Researcher: The target is a PAS domain-containing protein from Nisaea, possibly just one domain of it: MILGHYRADHKYQRVHRHACNRAEGLLAYWHASSKDGSIPDRNAFNPHALQKWLGFISVYKYVEKLDDFVNALEGTLITQITGQDWTGKLASDVDRRFGSTFLDDLHDIRVSRAPLMDHVKIYQKDYKSATRLLLPIANKGSQEVDQVFLGLFPDWS

The starting nanobody, numbered sequentially along its chain, is: QVQLQESGGGLVQAGGSLRLSCKASGIILKLYRTTWYRQAPGKERELVALIYRRGSTYTVDSVKGRFTISRDNVQNTVYLEMNNLKPEDTAVYYCNARLSRNSPDYWGQGTQVTVSS

Folding the sequences together gives this model.
Amino acid sequence: MILGHYRADHKYQRVHRHACNRAEGLLAYWHASSKDGSIPDRNAFNPHALQKWLGFISVYKYVEKLDDFVNALEGTLITQITGQDWTGKLASDVDRRFGSTFLDDLHDIRVSRAPLMDHVKIYQKDYKSATRLLLPIANKGSQEVDQVFLGLFPDWS
Amino acid sequence: QVQLQESGGGLVQAGGSLRLSCKASGIILKLYRTTWYRQAPGKERELVALIYRRGSTYTVDSVKGRFTISRDNVQNTVYLEMNNLKPEDTAVYYCNARLSRNSPDYWGQGTQVTVSS
Repeated sequence: MILGHYRADHKYQRVHRHACNRAEGLLAYWHASSKDGSIPDRNAFNPHALQKWLGFISVYKYVEKLDDFVNALEGTLITQITGQDWTGKLASDVDRRFGSTFLDDLHDIRVSRAPLMDHVKIYQKDYKSATRLLLPIANKGSQEVDQVFLGLFPDWS
Repeated sequence: QVQLQESGGGLVQAGGSLRLSCKASGIILKLYRTTWYRQAPGKERELVALIYRRGSTYTVDSVKGRFTISRDNVQNTVYLEMNNLKPEDTAVYYCNARLSRNSPDYWGQGTQVTVSS
């Protein structure tokens, strides 16, 4: 009965092939940065390494006191896609705005320690959707997931 | 078969208190994000409070400090404790449960809350 958001399949997204290719490329980079099944270090996820995905990436950092995630870095295209700059806002703020399950999704990534790729609707663009990628990233040297990288690639381009 | 059944509504004078219950069958509410919405006549449905799977909660500013959402996992029930009620709180209150963005929502049929002055 537990439905896993893990393993969502987006093979039907033919009109968004460029978005799917970008998401798959970033996911492949995450896997290439993983050593022996470990969580990639944030040093491997720096702006220079992520150059071809910049703008489509936001970083959500876990805040233990709140049991929530703060947007520490907002990709400019994500601001355009969502219609709001989320810098400094919490994942729960996103949920209140859109009626989404984003905070729970981020916690699932922290616990599973595995990436998720799925397909989401963009509410302020009622007819549009995006490929979403959630990537667990570890604090340097700890293997604790302390942040999740969000890739958001609109199906319409 | 999934059912969410709201109860605990009714007529109350301003300043009074009510506790709404949302009892679920066919799902386990601790695996769901549960939200209370309300809809006054002629108005759009609005979010009032929610509780996440991990137990953290949110209430909108207009009811903050007066309304409290909670969950009893043994009874599979989510509550909305409403204190210091005001006439503007008059609405039909709905319970909603959602597992993920790509899953269907479940809705109760609603319970009427009427606050007289």

Modeller: Every structure and effect here comes from computed predictions of the complex, not from measurement.

Researcher: If R to M at position 33 were the only difference from the starting nanobody, would binding stay the same?

Modeller: No, it is predicted to increase greatly. In CDR1, R33 hydrogen-bonds to the backbone of target loop residues G99 and S100, while M33 packs against the target's S100 and T101. A flexible, uncharged side chain probably fits here without the cost of partly burying a charge. This mutant becomes the current lead.

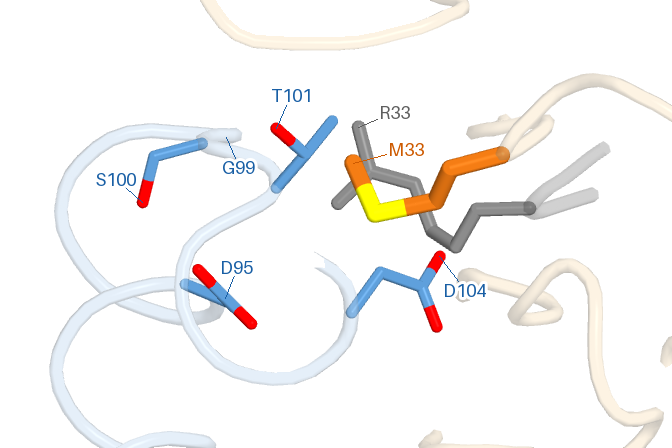
R to M at position 33 near target D95, G99, S100, T101 and D104, with the old side chain gray, the new one orange and target residues blue. Each close-up shows one of several predicted models, with close polar atoms joined by dashes; the text goes by what most predictions agree on, which may be fewer bonds.

Researcher: Does S to D at position 103 improve binding?

Modeller: No, the prediction is roughly neutral. Neither side chain makes lasting contact with the target from this CDR3 position, so the added charge seems to have little to act on. The lead keeps serine.

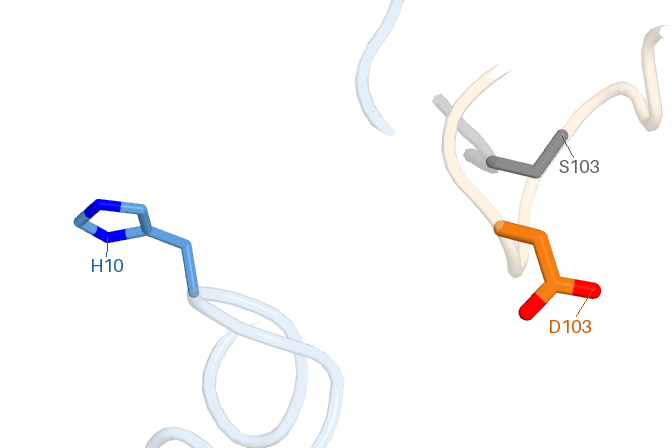
S to D at position 103, shown with target H10.

Researcher: Is Y to E at position 58 bad news for binding?

Modeller: Yes, very bad in the prediction. Y58 in CDR2 rests against the target's helical R96. Glutamate might seem a natural partner for arginine, yet the mutant has no reliable placement on the target. Losing the ring while bringing an acid toward target D95 may be responsible. Tyrosine stays.

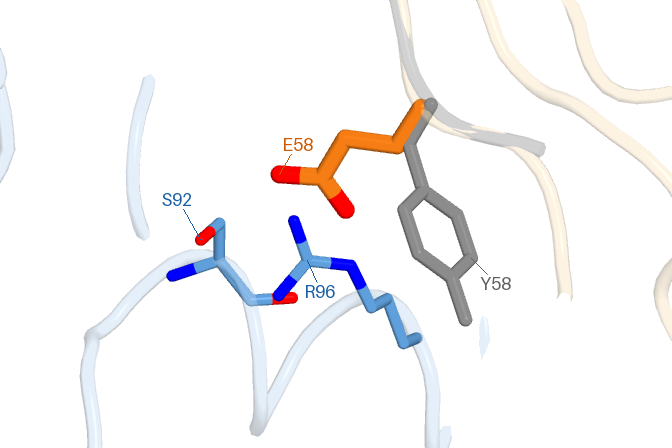
Y to E at position 58, overlaid on the earlier design's pose beside target S92 and R96.

Researcher: Would a mutant with Y to K at position 52 beat the current lead?

Modeller: Probably not; it is expected to fall far short. Y52 in CDR2 hydrogen-bonds to target D95 and packs against D95, L103 and D104. With lysine, the binding arrangement becomes uncertain. Despite the nearby acids, a positive charge apparently cannot replace the phenol ring, so the swap is dropped.

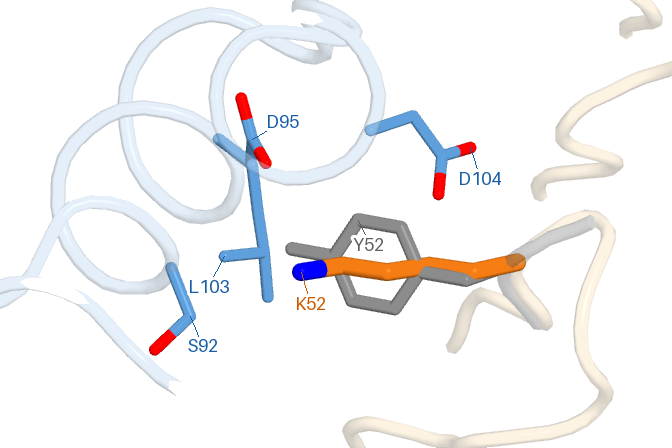
Y to K at position 52, overlaid on the earlier design's pose among target S92, D95, L103 and D104.

Researcher: Are R to K at position 54 and L to I at position 99, together, likely to hurt the interaction?

Modeller: Yes, they are predicted to hurt it badly. In the lead, CDR2's R54 lies against target H107, and CDR3's L99 only grazes target T101. Both swaps are conservative, yet no trustworthy complex emerges. The contacts don't explain this or single out either swap, and neither is kept.

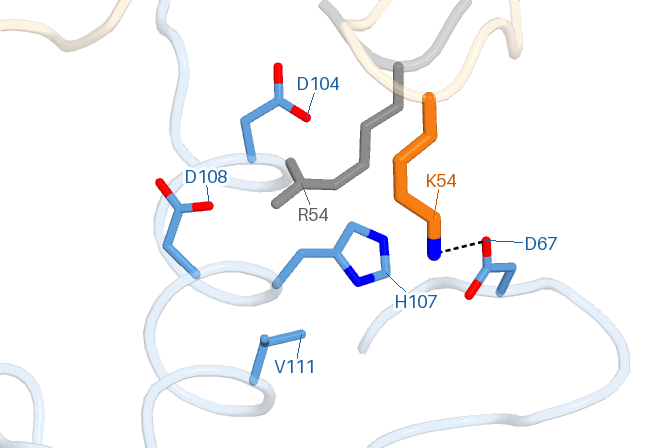
R to K at position 54, with target D67, D104, H107, D108 and V111.

Researcher: How does Y to W at position 58 affect the bound state?

Modeller: The modelled bound state is stabilised. Both rings pack against target R96, so the partner is unchanged. The larger indole plausibly offers more surface to the arginine's chain and flat, charged tip. The W58 mutant takes over as the current lead.

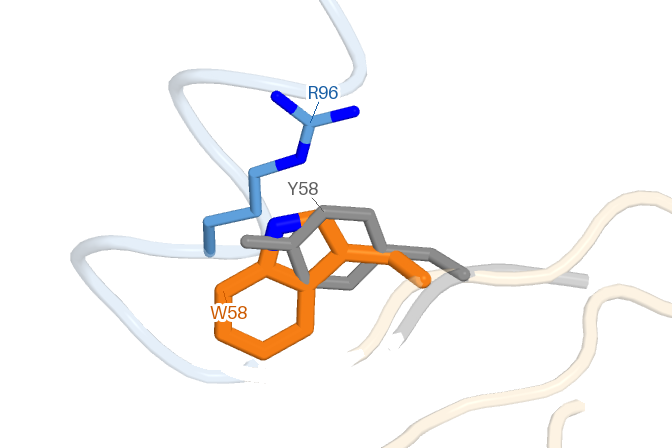
Y to W at position 58, next to target R96.

Researcher: With Y to R at position 52 as the only change, would binding hold steady?

Modeller: No, predicted binding drops sharply. In this lead, Y52 touches target S92, D95, L103 and D104 and hydrogen-bonds to D95. Arginine has a flat end and can donate hydrogen bonds, but the mutant finds no convincing position. As with lysine, a long cation seems a poor match, and tyrosine remains.

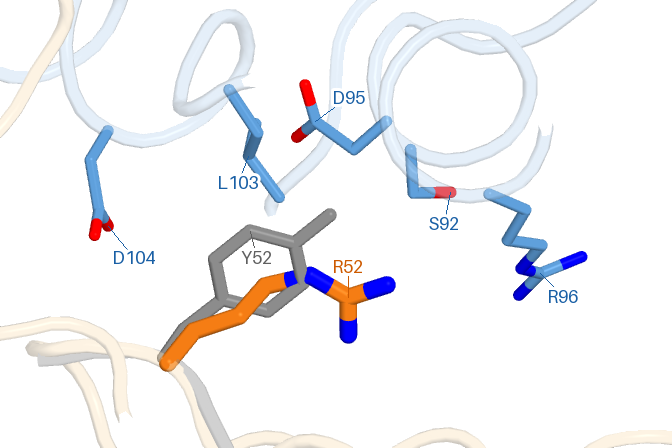
Y to R at position 52, overlaid on the earlier design's pose with target S92, D95, R96, L103 and D104.

Researcher: Does Y to Q at position 52 strengthen binding?

Modeller: No, it makes predicted binding much worse, and the docking is unresolved. Glutamine is neutral and could in principle hydrogen-bond to target D95, so unwanted charge cannot be the whole story here. It probably lacks tyrosine's reach and broad packing surface. The lead is unchanged.

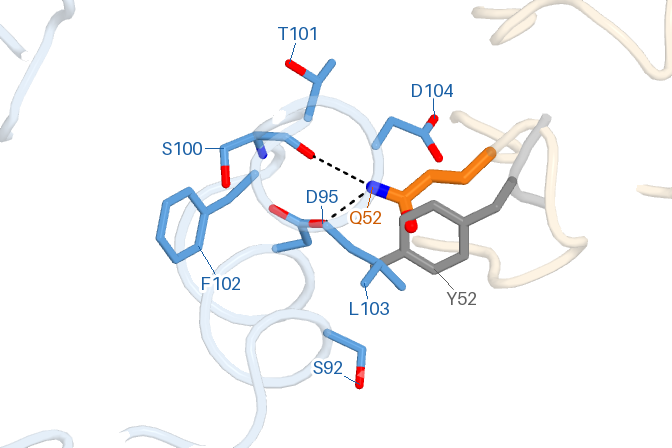
Y to Q at position 52, amid target S92, D95, S100, T101, F102, L103 and D104.

Researcher: Is W to Q at position 58 bad news?

Modeller: No, it is predicted to be neither good nor bad. The ring's packing on target R96 gives way to hydrogen bonds with S92 and R96, plus packing on S92. The binder's L50 also picks up target D95. These gains seem to offset the ring, which suggests that glutamate's trouble lies more in its charge. With no advantage to switching, W58 stays.

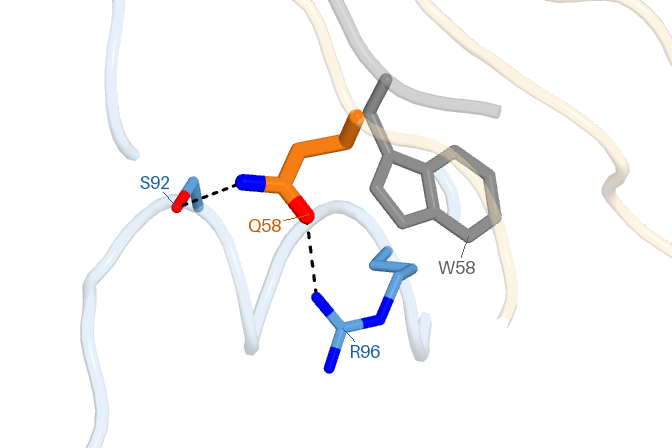
W to Q at position 58, beside target S92 and R96.

Researcher: Would Y to H at position 52 outdo the current lead?

Modeller: Probably not; it is predicted to trail far behind, with no dependable binding geometry. Histidine offers an aromatic ring and polar atoms, but it is shorter. It may be unable to reach target D95 while also covering L103 and D104, so the lead retains tyrosine.

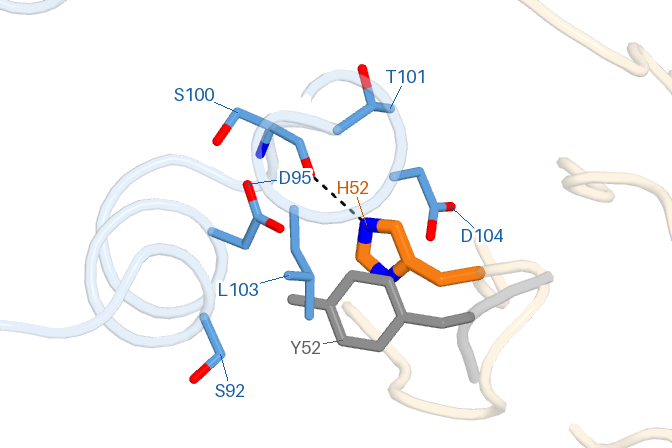
Y to H at position 52, with target S92, D95, S100, T101, L103 and D104.

Researcher: Is combining L to F at position 50 with R to K at position 53 likely to hurt?

Modeller: No, the prediction is that this CDR2 pair helps. L50 has no stable contact, whereas F50 packs against target D95 and R96. K53 keeps arginine's packing on target D104 and salt bridge to D108. It loses the salt bridge to D104 and the bond to that residue's backbone, but hydrogen-bonds to D104 through its own backbone.

The nanobody also shifts. Its framework L47 meets target G99, and its R101 gains a backbone hydrogen bond to target T101 and packing on Y123, while its Y52 leaves target S92. The new ring may fill a gap, but neither swap can be credited alone. Both enter the current lead.

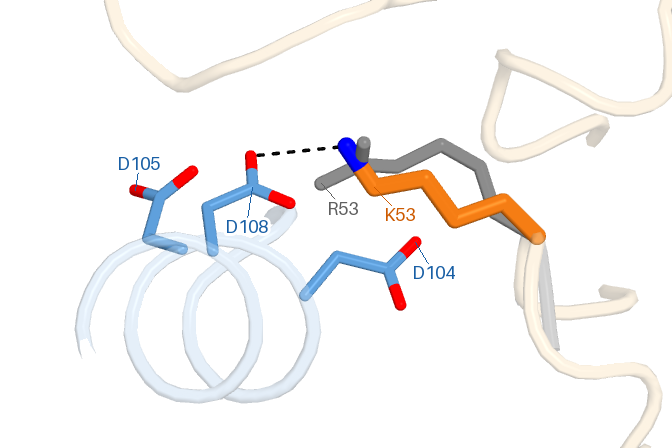
R to K at position 53, near target D104, D105 and D108.

Researcher: What do F to W at position 50 and K to R at position 53 together do to the bound state?

Modeller: It is strongly destabilised in the prediction. W50 adds target G99 to its contacts, and R53 regains its extra bonds to target D104. However, the binder's M33 loses target S100, and its L47 loses target G99. The bulkier ring may crowd its neighbours, though the two effects cannot be separated. The lead keeps F50 and K53.

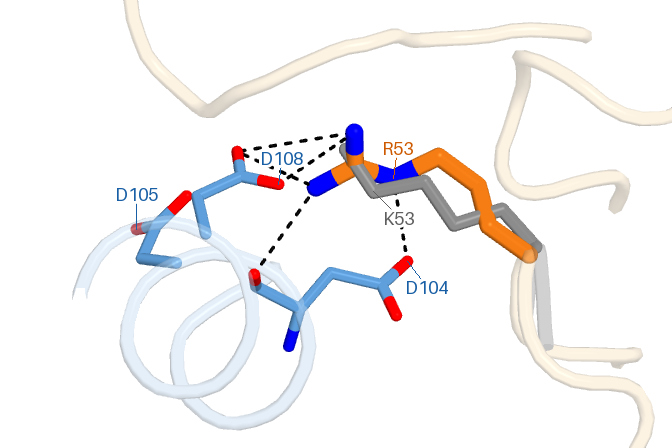
K to R at position 53, near target D104, D105 and D108.

Researcher: If R to I at position 101 were the sole difference, would binding remain the same?

Modeller: No, it is expected to decrease. From CDR3, R101 packs against target V120, Y123 and R132 and hydrogen-bonds to the backbone of K121. Isoleucine retains only the V120 contact and the backbone bond to target T101. Arginine's reach seems worth the cost of sitting near the positive R132, so it stays.

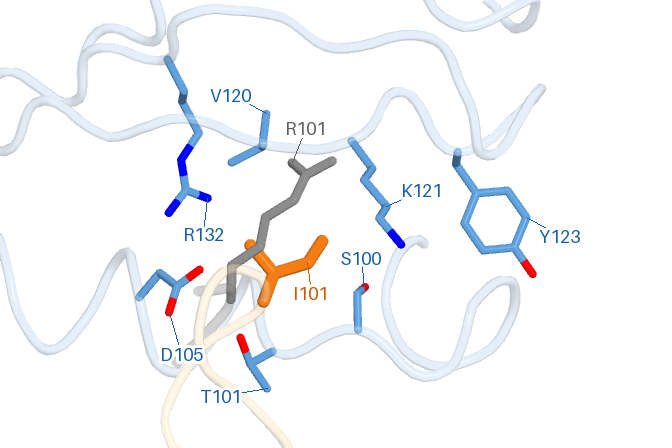
R to I at position 101, with target S100, T101, D105, V120, K121, Y123 and R132.

Researcher: Does R to H at position 98 improve binding?

Modeller: No, computed binding is about level. Histidine preserves this CDR3 position's packing on target T101 but loses the hydrogen bond to the backbone of target G99. The binder's N102 also loses its bond to the backbone of target H119. Those bonds appear dispensable here, but the lead keeps R98.

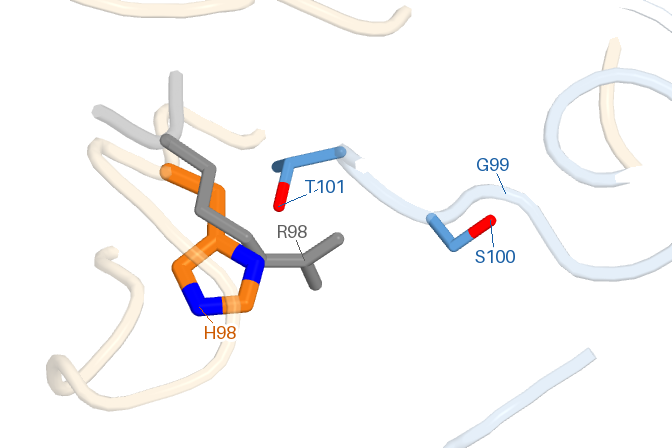
R to H at position 98, beside target G99, S100 and T101.

Researcher: Is K to Y at position 53 bad news?

Modeller: Yes, predicted binding is far weaker. Tyrosine still contacts target D104, and it packs on and hydrogen-bonds to D108, but the salt bridge is gone. The nanobody moves, breaking its R54 salt bridge to target D67 and its R101 backbone bond to target T101. This acidic stretch of helix seems to prefer a flexible cation, and K53 stays.

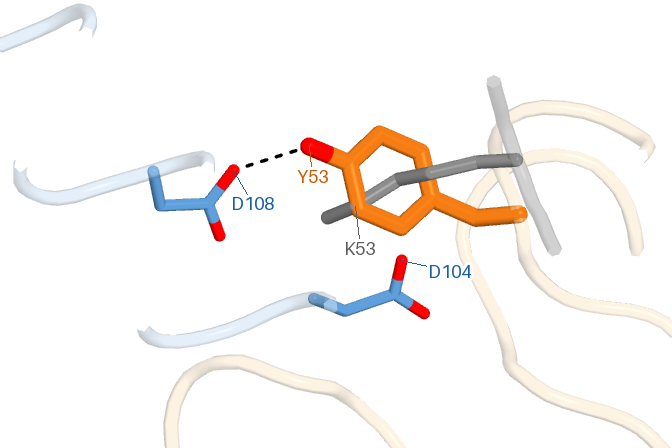
K to Y at position 53, next to target D104 and D108.

Researcher: Would R to K at position 54 plus S to H at position 100 beat the current lead?

Modeller: Probably not; the pair is predicted to fall short. K54 keeps the salt bridge to target D67 and packing on H107, and it no longer sits close to the positive R110. In CDR3, H100 only brushes target T101 and D105, as serine does. These contacts don't account for the decline. Both losing pairs with K54 cast suspicion on it, but it is never tested alone. Neither swap carries forward.

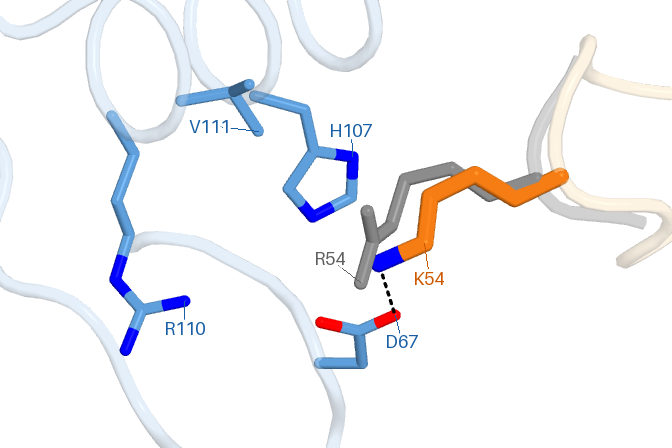
R to K at position 54, with target D67, H107, R110 and V111.

Researcher: Is K to I at position 53 likely to hurt the interaction?

Modeller: Yes, severely, according to the prediction. Isoleucine keeps the backbone bond and packing with target D104 but cannot form a salt bridge to D108. The binder's R101 trades target V120, K121 and Y123 for L116, and its S100 gains a backbone bond to target T101. As with tyrosine, the missing charge is a likely cause, so lysine stays.

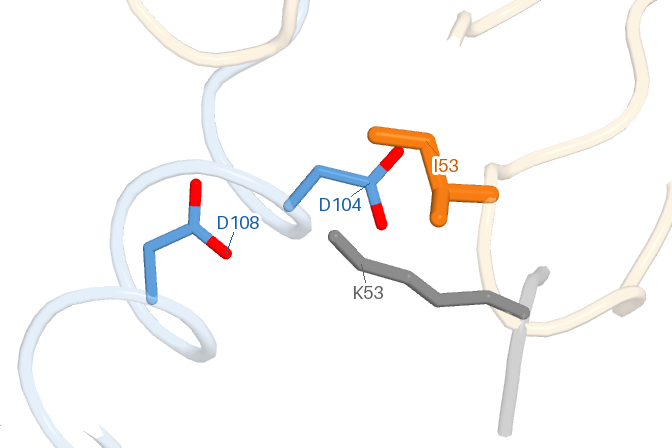
K to I at position 53, next to target D104 and D108.

Researcher: How does Y to F at position 52 affect the bound state?

Modeller: The predicted bound state is heavily destabilised, with no clear placement of the nanobody. Phenylalanine removes only the hydroxyl that bonds to target D95. Alongside the other swaps here, this suggests the site needs both the ring and a precisely placed donor. Y52 stays.

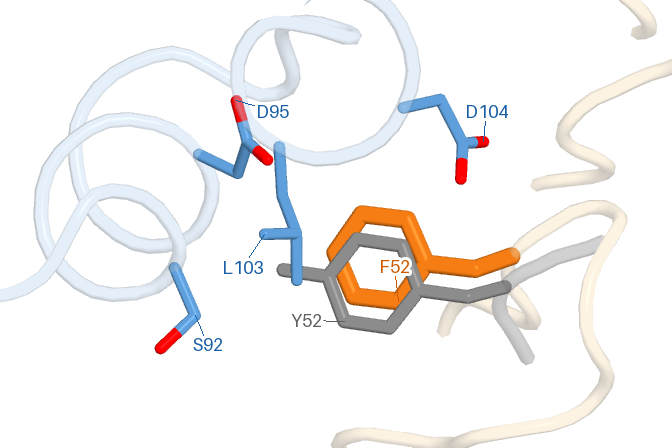
Y to F at position 52, among target S92, D95, L103 and D104.

Researcher: Which design is best overall?

Modeller: The one carrying M33, F50, K53 and W58. It has a confidently modelled interface and is predicted to bind far better than the start: QVQLQESGGGLVQAGGSLRLSCKASGIILKLYMTTWYRQAPGKERELVAFIYKRGSTWTVDSVKGRFTISRDNVQNTVYLEMNNLKPEDTAVYYCNARLSRNSPDYWGQGTQVTVSS

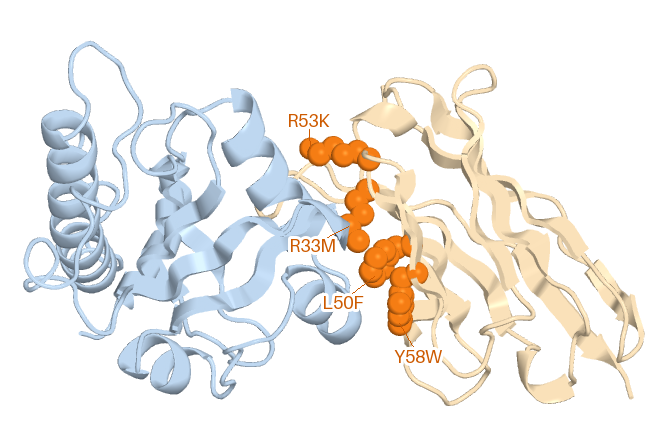
The final complex, with the target pale blue, the binder pale orange and side chains that differ from the start as orange spheres.

Researcher: What does this target want from a binder?

Modeller: The predictions favour a CDR2 anchored on the target's helices. They call for tyrosine at binder position 52, bonding to target D95 and packing on L103 and D104, and a positive side chain at 53 facing target D108. Lysine there does well when paired with F50 against target D95 and R96. At 58, tryptophan or neutral glutamine suits target R96.

Around that core, they favour methionine over arginine at 33, against target S100 and T101, and a long arginine at 101 reaching target V120, K121 and Y123. Arginine is the safer choice at 54, near target D67 and H107, while 98 and 103 tolerate the swaps tried. They argue against replacing Y52, removing the charge at 53, placing an acid at 58, or combining W50 with R53.